Fitting an antibody Fv to a DUF5666 domain

Lysine and glutamate crowd this site on a DUF5666 domain-containing protein from a Deltaproteobacteria bacterium, leaving little nonpolar surface between them. A binder has to gain from covering that surface without paying too dearly for stripping water from the charges. No binding was measured; the structures and outcomes described here all came from a predictive model.

The target sequence was: MNLKRTIGTALLALTLVPAYVAAAEDMELKATVVSKGEKEIKVKTKDDEKTILVGSKTKGLENAKEGSKVTIKYTEKEGQLRATEINPR

The starting Fv was: VH: EVQLQQSGPELVKPGASVKMSCKASGYDFTDSVMHWVKQKPGQGLEWIGYIIPSIDYAKYNEKFKGKATLTSDKSSSTAYMELSSLTSEDSAVYYCARLGDDFYWGQGTLVTVSA VL: DIVMTQSPATLSVTPGDRVSLSCRASQSVYSQLHWYRQKSHESPRLLIKYASTLESGIPSRFSGSGSGSDFTLSINSVEPEDVGVYYCQNVLTYPYTFGSGTKLEIK

Predicted starting complex, target first:
């Protein structure tokens, strides 16, 4: 009795949580750094220019040099992009 | 020993075009952004735009769209600026510069527009 | 476009004086502002980046302060070699406009 109900509840939680987490964790873009400011970088993607926030928690911030090609992992909150990791490409 | 060596002075007629060069050495040209700046005699500095050589992308101050064209040649580590439809208002010294992670200025190219 | 207003236009001083040069942006640039000096017949030279960071090789008598829309370049004891025109530059957004300049002279 308890085993079947526990399995059912876990299935509902698993289907909702993995999809949301996977979408957030998969946000990534390829860009060329245009400029590096104090708390943001401006980048050129193939389609547009974006401003991405950076900070002390951004892994690989030293890779964001003007003119360099990078892959940026990021999150989005309230229309703001924030880099979590910047890697050379 | 970073150097930005610009082409020599130009004396040109109104209505003509001129193309000047900025040869970079002492760093990786493709890992940089090159800016261009105008200075009329006895006057201040005016930002023209930049080029990203690695992707051949130029961004312009709106005031200079249609006047200036920025290009580069990665194989020669050289940035170029062409000015079209010259008038006396285009008589100035034009600088190429790195204005980001590192700061270096070329020596300037004097353009004189005279009938 | 962000307008950068510098004052005074010309400043005449005696060596050893402490001086302050003002730069005001028409809207906030946060700390996205650089300061340059241009000596006669030379290219500009960076002094201060991001409002307050002294560039390597620049004498410690130079300092920068301010944020938002009001910025100050200070020279705590002017030397004769400090003669030139000083420019601030917006580096927040395009176009990256320069101020009109302050000419520093020695009496």
């Amino acid at each position: 009795m308890n085993l079947k109900r526990t399995i059912g509840t876990a299935l509902l939680a698993l289907t909702l949580v993995p999809a949301y987490v996977a979408a957030a964790e998969d946000m990534e873009l390829k860009a060329t750094v245009v400029s590096k400011g104090e708390k943001e970088i401006k980048v050129k993607t193939k389609d547009d220019e974006k401003t991405i926030l950076v900070g002390s928690k951004t892994k690989g911030l030293e890779n964001a040099k003007e003119g360099s090609k990078v892959t940026i992992k990021y999150t989005e909150k309230e229309g703001q992009l924030r880099a979590t990791e910047i890697n050379p490409r | 020993e970073v150097q930005l060596q610009q082409s020599g002075p130009e004396l040109v007629k109104p209505g003509a075009s001129v193309k000047m060069s900025c040869k970079a050495s002492g760093y990786d040209f493709t890992d940089s952004v090159m800016h261009w700046v105008k200075q009329k005699p006895g006057q201040g500095l005016e930002w023209i735009g930049y080029i990203i050589p690695s992707i051949d992308y130029a961004k312009y101050n709106e005031k200079f769209k249609g006047k200036a064209t920025l290009t580069s040649d990665k194989s020669s580590s050289t940035a170029y600026m062409e000015l079209s439809s010259l008038t006396s208002e285009d008589s100035a010294v034009y600088y190429c510069a790195r204005l980001g992670d590192d700061f270096y200025w070329g020596q300037g190219t004097l353009v004189t527009v005279s009938a | 476009d962000i307008v950068m207003t510098q004052s005074p236009a010309t400043l005449s001083v005696t060596p050893g004086d402490r001086v302050s040069l003002s730069c005001r942006a028409s809207q906030s640039v946060y700390s996205q502002l650089h300061w340059y000096r241009q000596k006669s017949h030379e290219s500009p030279r960076l002094l201060i980046k991001y409002a307050s960071t002294l560039e390597s090789g620049i004498p410690s008598r130079f300092s920068g302060s301010g944020s938002g829309s009001d910025f100050t370049l200070s020279i705590n004891s002017v030397e004769p070699e400090d003669v030139g025109v000083y420019y601030c530059q917006n580096v927040l957004t395009y176009p990256y406009t320069f101020g009109s300049g302050t000419k520093l002279e020695i009496k």

Binder residues are marked HC or LC for heavy or light chain, and unmarked residues are the target's. Numbering runs sequentially along each chain, without an antibody scheme. Each step was made on the running best and compared with it.

The first step changed HC Ile52 to Gln and HC Ile55 to Trp, both in CDR-H2. HC Ile52 had grazed Thr32 and Val34, while HC Ile55 rested against Thr32 and Lys44. With these changes, the model suggested, the binder might well hold the target less avidly, and they were dropped. No reliable pose emerged. An amide beside nonpolar groups or an oversized indole could each have been responsible.

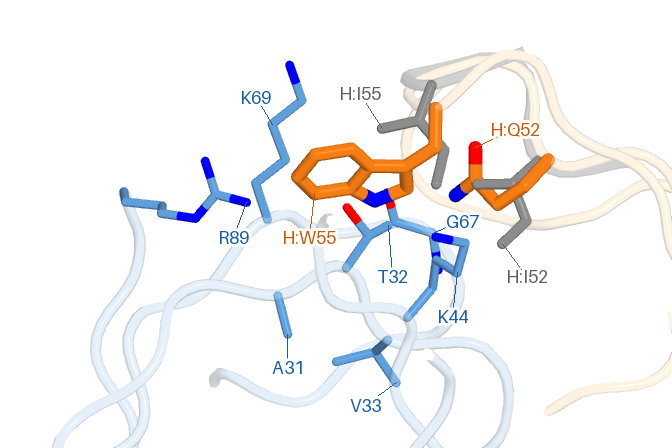
HC Ile52 to Gln and HC Ile55 to Trp are overlaid on the earlier pose near Thr32, Val33 and Lys44, with old side chains gray, new ones orange and target residues blue. The close-ups each come from a single predicted structure, whose polar contacts are dashed; the description keeps to bonds found in a majority of the models.

The second step changed LC Leu92 to Gln in CDR-L3, where the leucine's backbone hydrogen-bonded to Lys42. In this binder, the change boosted predicted binding, and it was kept. The same backbone bond remained, so the contacts did not explain the gain. Glutamine may simply have suited the charged surroundings better.

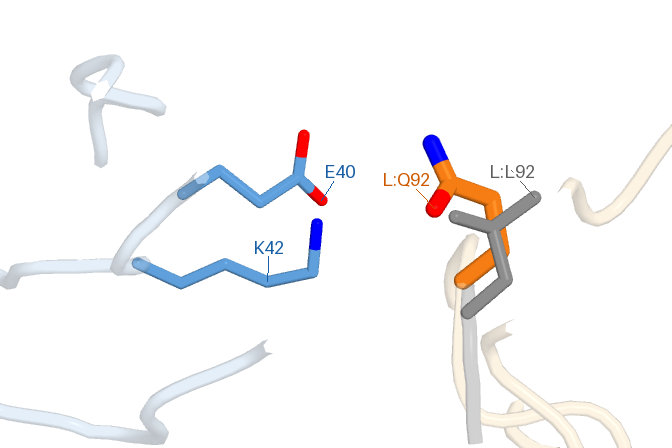
LC Leu92 to Gln is shown with Glu40 and Lys42.

The third step changed HC Tyr57 to Val and HC Asp101 to Glu. The tyrosine lay against Lys44 and Glu49, hydrogen-bonding to the latter. The CDR-H3 aspartate touched Lys65 and Glu66 and bonded to the Glu66 backbone, despite their like charges. The variant was predicted to perform worse than the running best and was set aside. Its placement was uncertain. Valine lacks tyrosine's reach and hydroxyl, and glutamate retains the repulsive charge, so either change could have hurt.

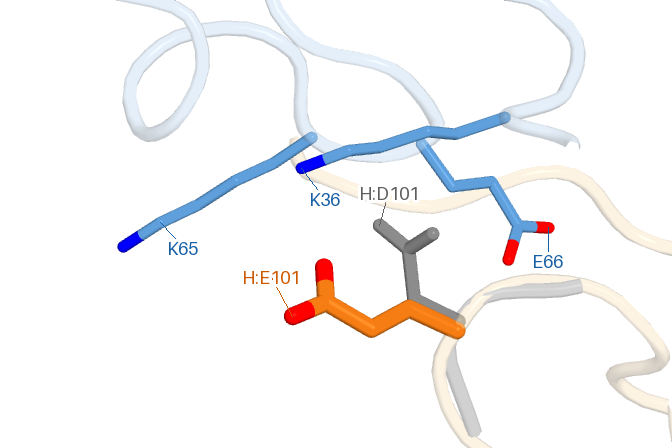
HC Asp101 to Glu is overlaid on the earlier pose with Lys36, Lys65 and Glu66.

The fourth step changed HC Asp31 to Asn and HC Val33 to Phe in CDR-H1, where they touched Ser68 and Glu66, respectively. The computed call on binding was much weaker than the running best, and neither change was retained. The model found no convincing pose. A phenyl ring may have crowded the valine's space, though the lost charge could also have mattered.

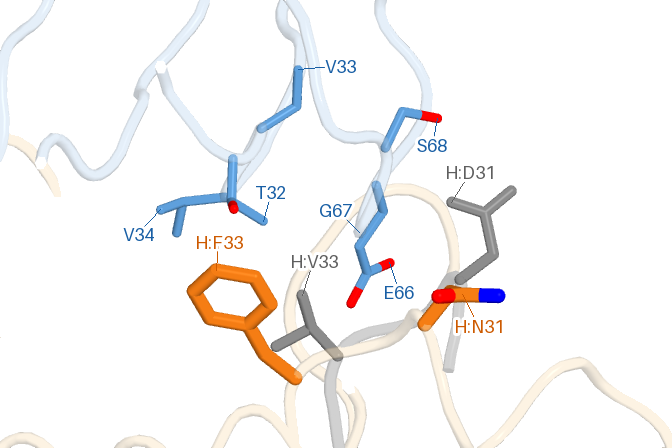
HC Asp31 to Asn and HC Val33 to Phe are shown with Val34, Glu66, Gly67 and Ser68.

The fifth step changed only HC Val33 to Asn, again replacing the side chain that leaned on Glu66. This was predicted to make the Fv bind far worse, and the valine stayed. Again there was no dependable pose. Since asparagine is close to valine in size, bulk alone was an unlikely explanation; the position seemed to need valine's nonpolar character or branched shape.

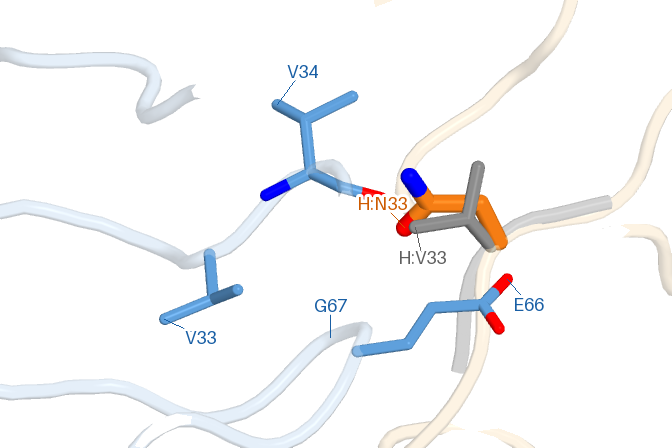
HC Val33 to Asn is overlaid on the earlier pose with Val33, Val34, Glu66 and Gly67.

The sixth step changed LC Val29 to Ile, at a CDR-L1 position with no consistent target contact. In terms of predicted binding, this was neither a clear gain nor a loss, and it was not adopted. Isoleucine also stayed clear of the target, presumably leaving its extra carbon with nothing to contribute.

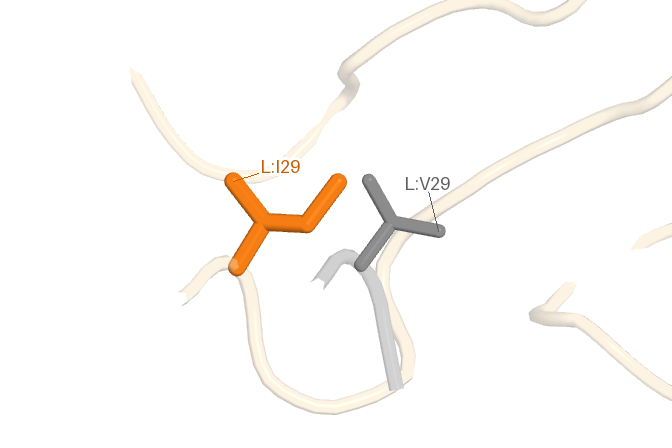
LC Val29 to Ile is shown, with no target residue near enough to draw.

The seventh step changed HC Tyr50 to Trp and LC Tyr50 to Trp. The HC tyrosine covered Val34 and hydrogen-bonded to Glu49, while the LC tyrosine, in CDR-L2, bonded to the Lys36 backbone. With both changes, the binder was expected to hold the target far less avidly, and they were discarded. No trustworthy pose was found. Both hydroxyls were gone and both rings were larger, so neither chain could be singled out.

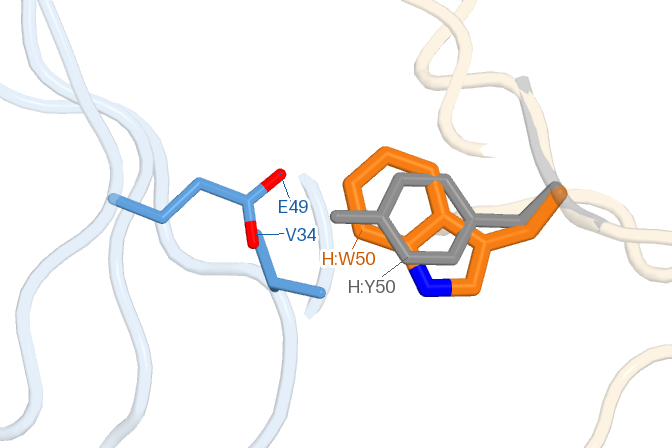
HC Tyr50 to Trp is overlaid on the earlier pose with Val34 and Glu49.

The eighth step changed HC Ile52 to Leu and LC Tyr94 to Phe. The isoleucine sat against Thr32, and the tyrosine only brushed Val34, Lys42 and Glu49. In this binder, the pair strengthened modelled binding and was carried forward. The leucine kept the Thr32 contact and the phenylalanine settled onto Val34, although HC Tyr50 lost its bond to Glu49. Closer nonpolar cover of Val34 was a plausible reason, but neither change was tested alone.

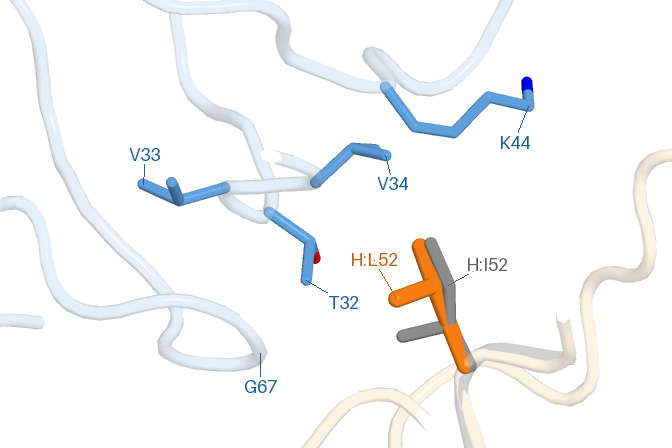
HC Ile52 to Leu is shown with Thr32, Val34 and Lys44.

The ninth step changed HC Ser32 to Ala and LC Phe94 to Arg. The serine skimmed Glu66 and Gly67, and the phenylalanine covered Val34. This variant was predicted to perform far worse than the running best and went no further. Alanine sat much as serine had. Arginine formed a salt bridge with Glu49, but HC Lys59 lost its own bridge to that residue, and HC Asp101 lost its bond to the Glu66 backbone. Although HC Tyr57 now reached Val34, the variant had apparently given up a useful ring merely to swap partners for Glu49.

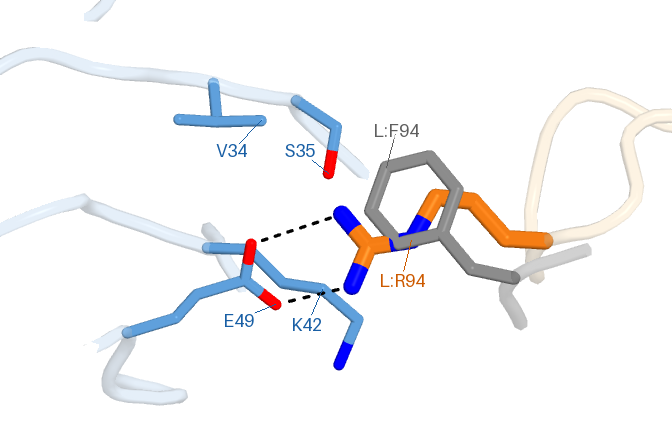
LC Phe94 to Arg is shown with Val34, Ser35, Lys42 and Glu49.

The tenth step changed LC Gln32 to Ser and LC Gln92 to Arg. The former lay against Gly37, and the latter bonded through its backbone to Lys42. The computed binding call was about unchanged, so the running best stood. Arginine kept the backbone bond and added a salt bridge to Glu40, while serine fell out of contact. A gain and a loss may have cancelled, or the bridge may have been worth little.

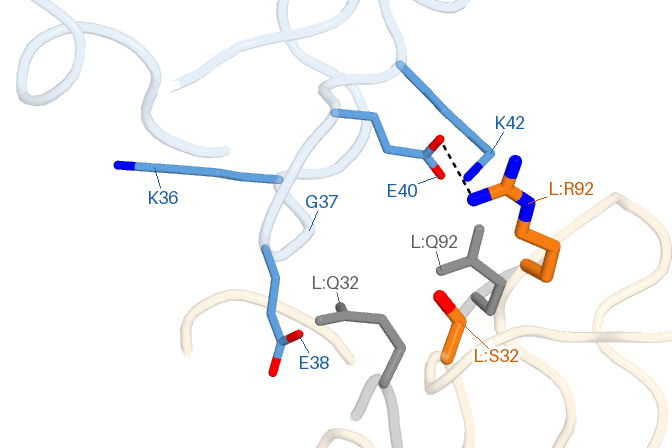
LC Gln32 to Ser and LC Gln92 to Arg are shown with Gly37, Glu40 and Lys42.

The eleventh step changed HC Ser54 to Leu and HC Tyr57 to Phe. The serine lightly touched Thr32, Gly67 and Lys69; the tyrosine still spanned Lys44 and Glu49. The pair was predicted to make the Fv bind much worse and was rejected. Leucine reached Lys69, and phenylalanine kept Lys44 but lost Glu49, hydrogen bond included. This fitted the third step in suggesting that the hydroxyl mattered, though both steps carried another change.

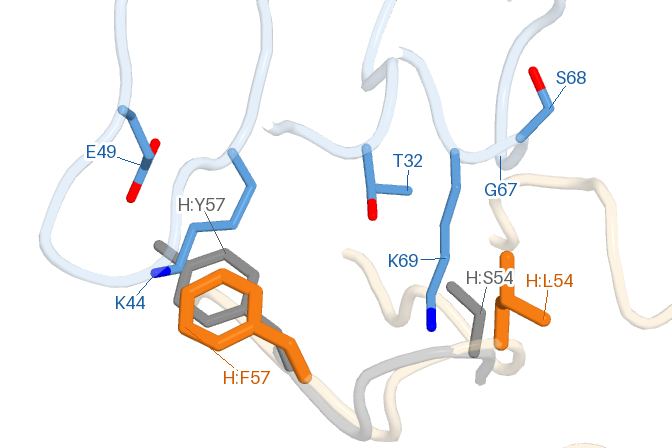
HC Ser54 to Leu and HC Tyr57 to Phe are shown with Lys44, Glu49 and Lys69.

The twelfth step changed HC Tyr50 to Leu and LC Gln32 to Tyr, which had rested on Val34 and Gly37, respectively. In terms of predicted binding, this was a large improvement, and it became the running best. The new tyrosine lay across Gly37 and Glu38 and hydrogen-bonded to the Gly37 backbone; glycine, having no side chain, lets a ring approach closely. The leucine only grazed Val34, but HC Leu52 and HC Tyr57 closed onto it, and HC His35 bonded to Glu66. HC Tyr57 no longer lay against Glu49, and HC Asp101 lost both its backbone bond and its charge conflict with Glu66. The smaller HC side chain may have allowed this resettling, but the credit could not be divided.

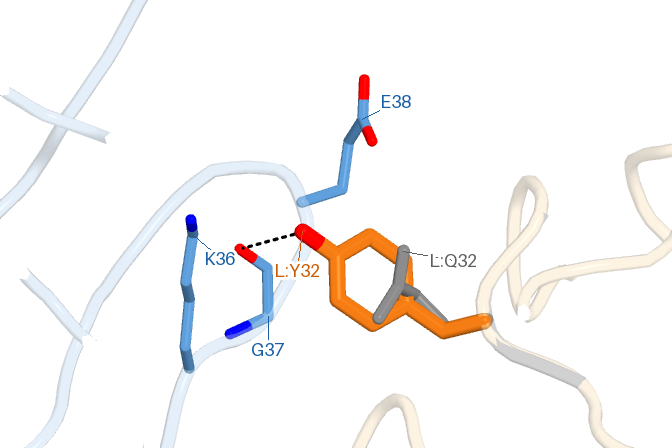
LC Gln32 to Tyr is shown with Lys36, Gly37 and Glu38, the old binder overlaid on the new pose.

The thirteenth step changed HC Ser32 to Lys and HC Leu50 to Pro. The serine had only glancing contact with Glu66 and Gly67, as did the leucine with Val34. With these changes, the model suggested, the binder might well hold the target more avidly, and both were kept. Lysine remained peripheral and proline made no lasting contact, while HC Ile55 gained contact with Thr32 and LC Tyr32 bonded to Lys36. The benefit was probably indirect, perhaps through loop positioning or positive charge near Glu66.

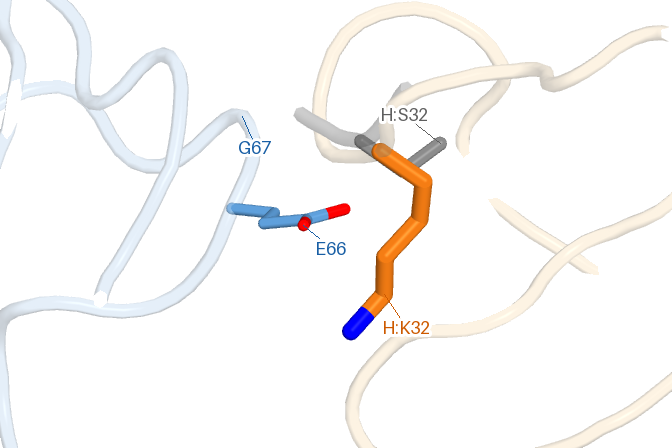
HC Ser32 to Lys is shown with Glu66 and Gly67.

The fourteenth step changed HC Val33 to Thr and LC Gln92 to Arg. The valine leaned on Glu66, and the glutamine by then lay against Gly37 and bonded to the Glu38 backbone. In this binder, the pair sharply reduced predicted binding and was dropped. The pose shifted. Threonine hydrogen-bonded to Glu66 and the Val34 backbone, and the arginine's backbone to Thr51, but HC His35 lost Glu66, HC Leu52 lost Thr32 and HC Ile55 lost Lys44. A polar group replacing the valine was again suspect, although the arginine, tolerated earlier, now had different surroundings.

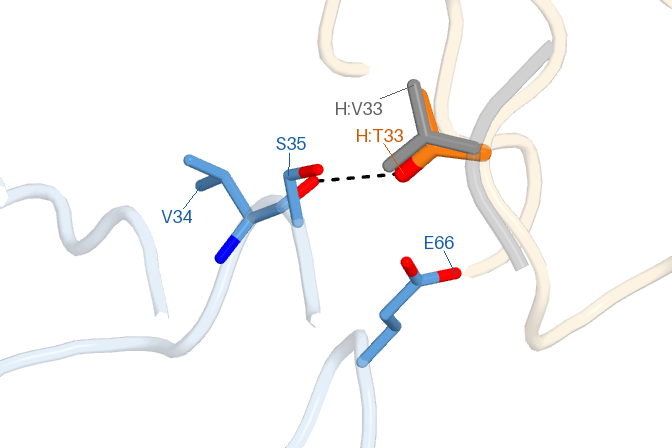
HC Val33 to Thr is shown with Val34, Ser35 and Glu66, the old binder overlaid on the new pose.

The fifteenth step changed HC Ile55 to Gln and LC Gln92 to Lys. The isoleucine covered Thr32 and Lys44, and the glutamine held Gly37 and Glu38. The variant was predicted to perform far worse than the running best and was not kept. The new glutamine retained Lys44 and bonded to the Thr45 backbone but left Thr32, while the lysine merely brushed Lys36 and Gly37. HC Leu52 came off Val34, LC Tyr30 off Lys39, and LC Tyr32 lost its bond to Lys36. New polar contacts, including a salt bridge from HC Asp31 to Lys69, apparently could not repay those losses.

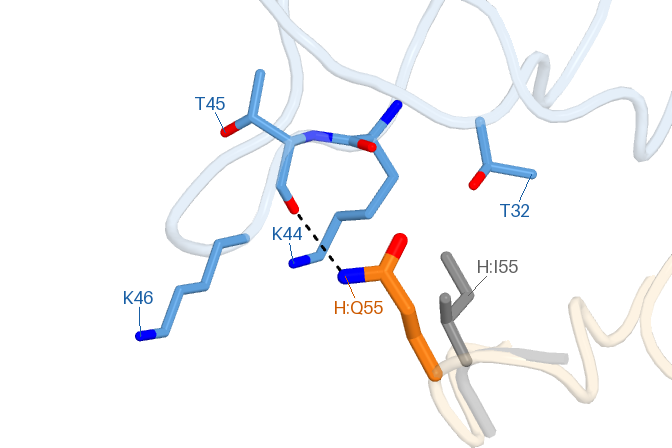
HC Ile55 to Gln is shown with Thr32, Lys44 and Thr45.

The best design overall came from the thirteenth step. It carried HC Lys32, HC Pro50, HC Leu52, LC Tyr32, LC Gln92 and LC Phe94, had a confidently modelled interface, and was predicted to bind far better than the start.

Its sequence was: VH: EVQLQQSGPELVKPGASVKMSCKASGYDFTDKVMHWVKQKPGQGLEWIGPILPSIDYAKYNEKFKGKATLTSDKSSSTAYMELSSLTSEDSAVYYCARLGDDFYWGQGTLVTVSA VL: DIVMTQSPATLSVTPGDRVSLSCRASQSVYSYLHWYRQKSHESPRLLIKYASTLESGIPSRFSGSGSGSDFTLSINSVEPEDVGVYYCQNVQTFPYTFGSGTKLEIK

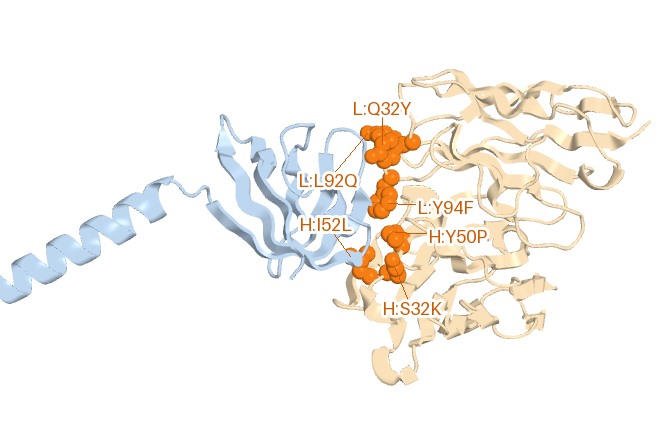
The final complex is shown with the target pale blue, the binder pale orange and side chains differing from the start as orange spheres.

The predictions favored nonpolar cover over Thr32, Val34 and the stem of Lys44, supplied by HC Leu52, HC Ile55, LC Phe94 and the ring of HC Tyr57. Along the stretch from Lys36 to Lys39 they favored aromatic and neutral hydrogen-bonding side chains: LC Tyr30, LC Tyr32 and LC Gln92. Around these, HC Tyr57 and HC Lys59 engaged Glu49, HC His35 and LC Tyr96 bonded to Glu66, and HC Asp101 paired with Lys65. HC Val33 was best left small and nonpolar, and HC position 50 did well with less bulk than tyrosine.

Though mostly from paired changes, the predictions argued against tryptophan at the positions tried, polar replacements for HC Val33, HC Leu52 or HC Ile55, and removing the hydroxyl of HC Tyr57. They also gave no support to trading close packing for another salt bridge, however inviting the target's charges looked.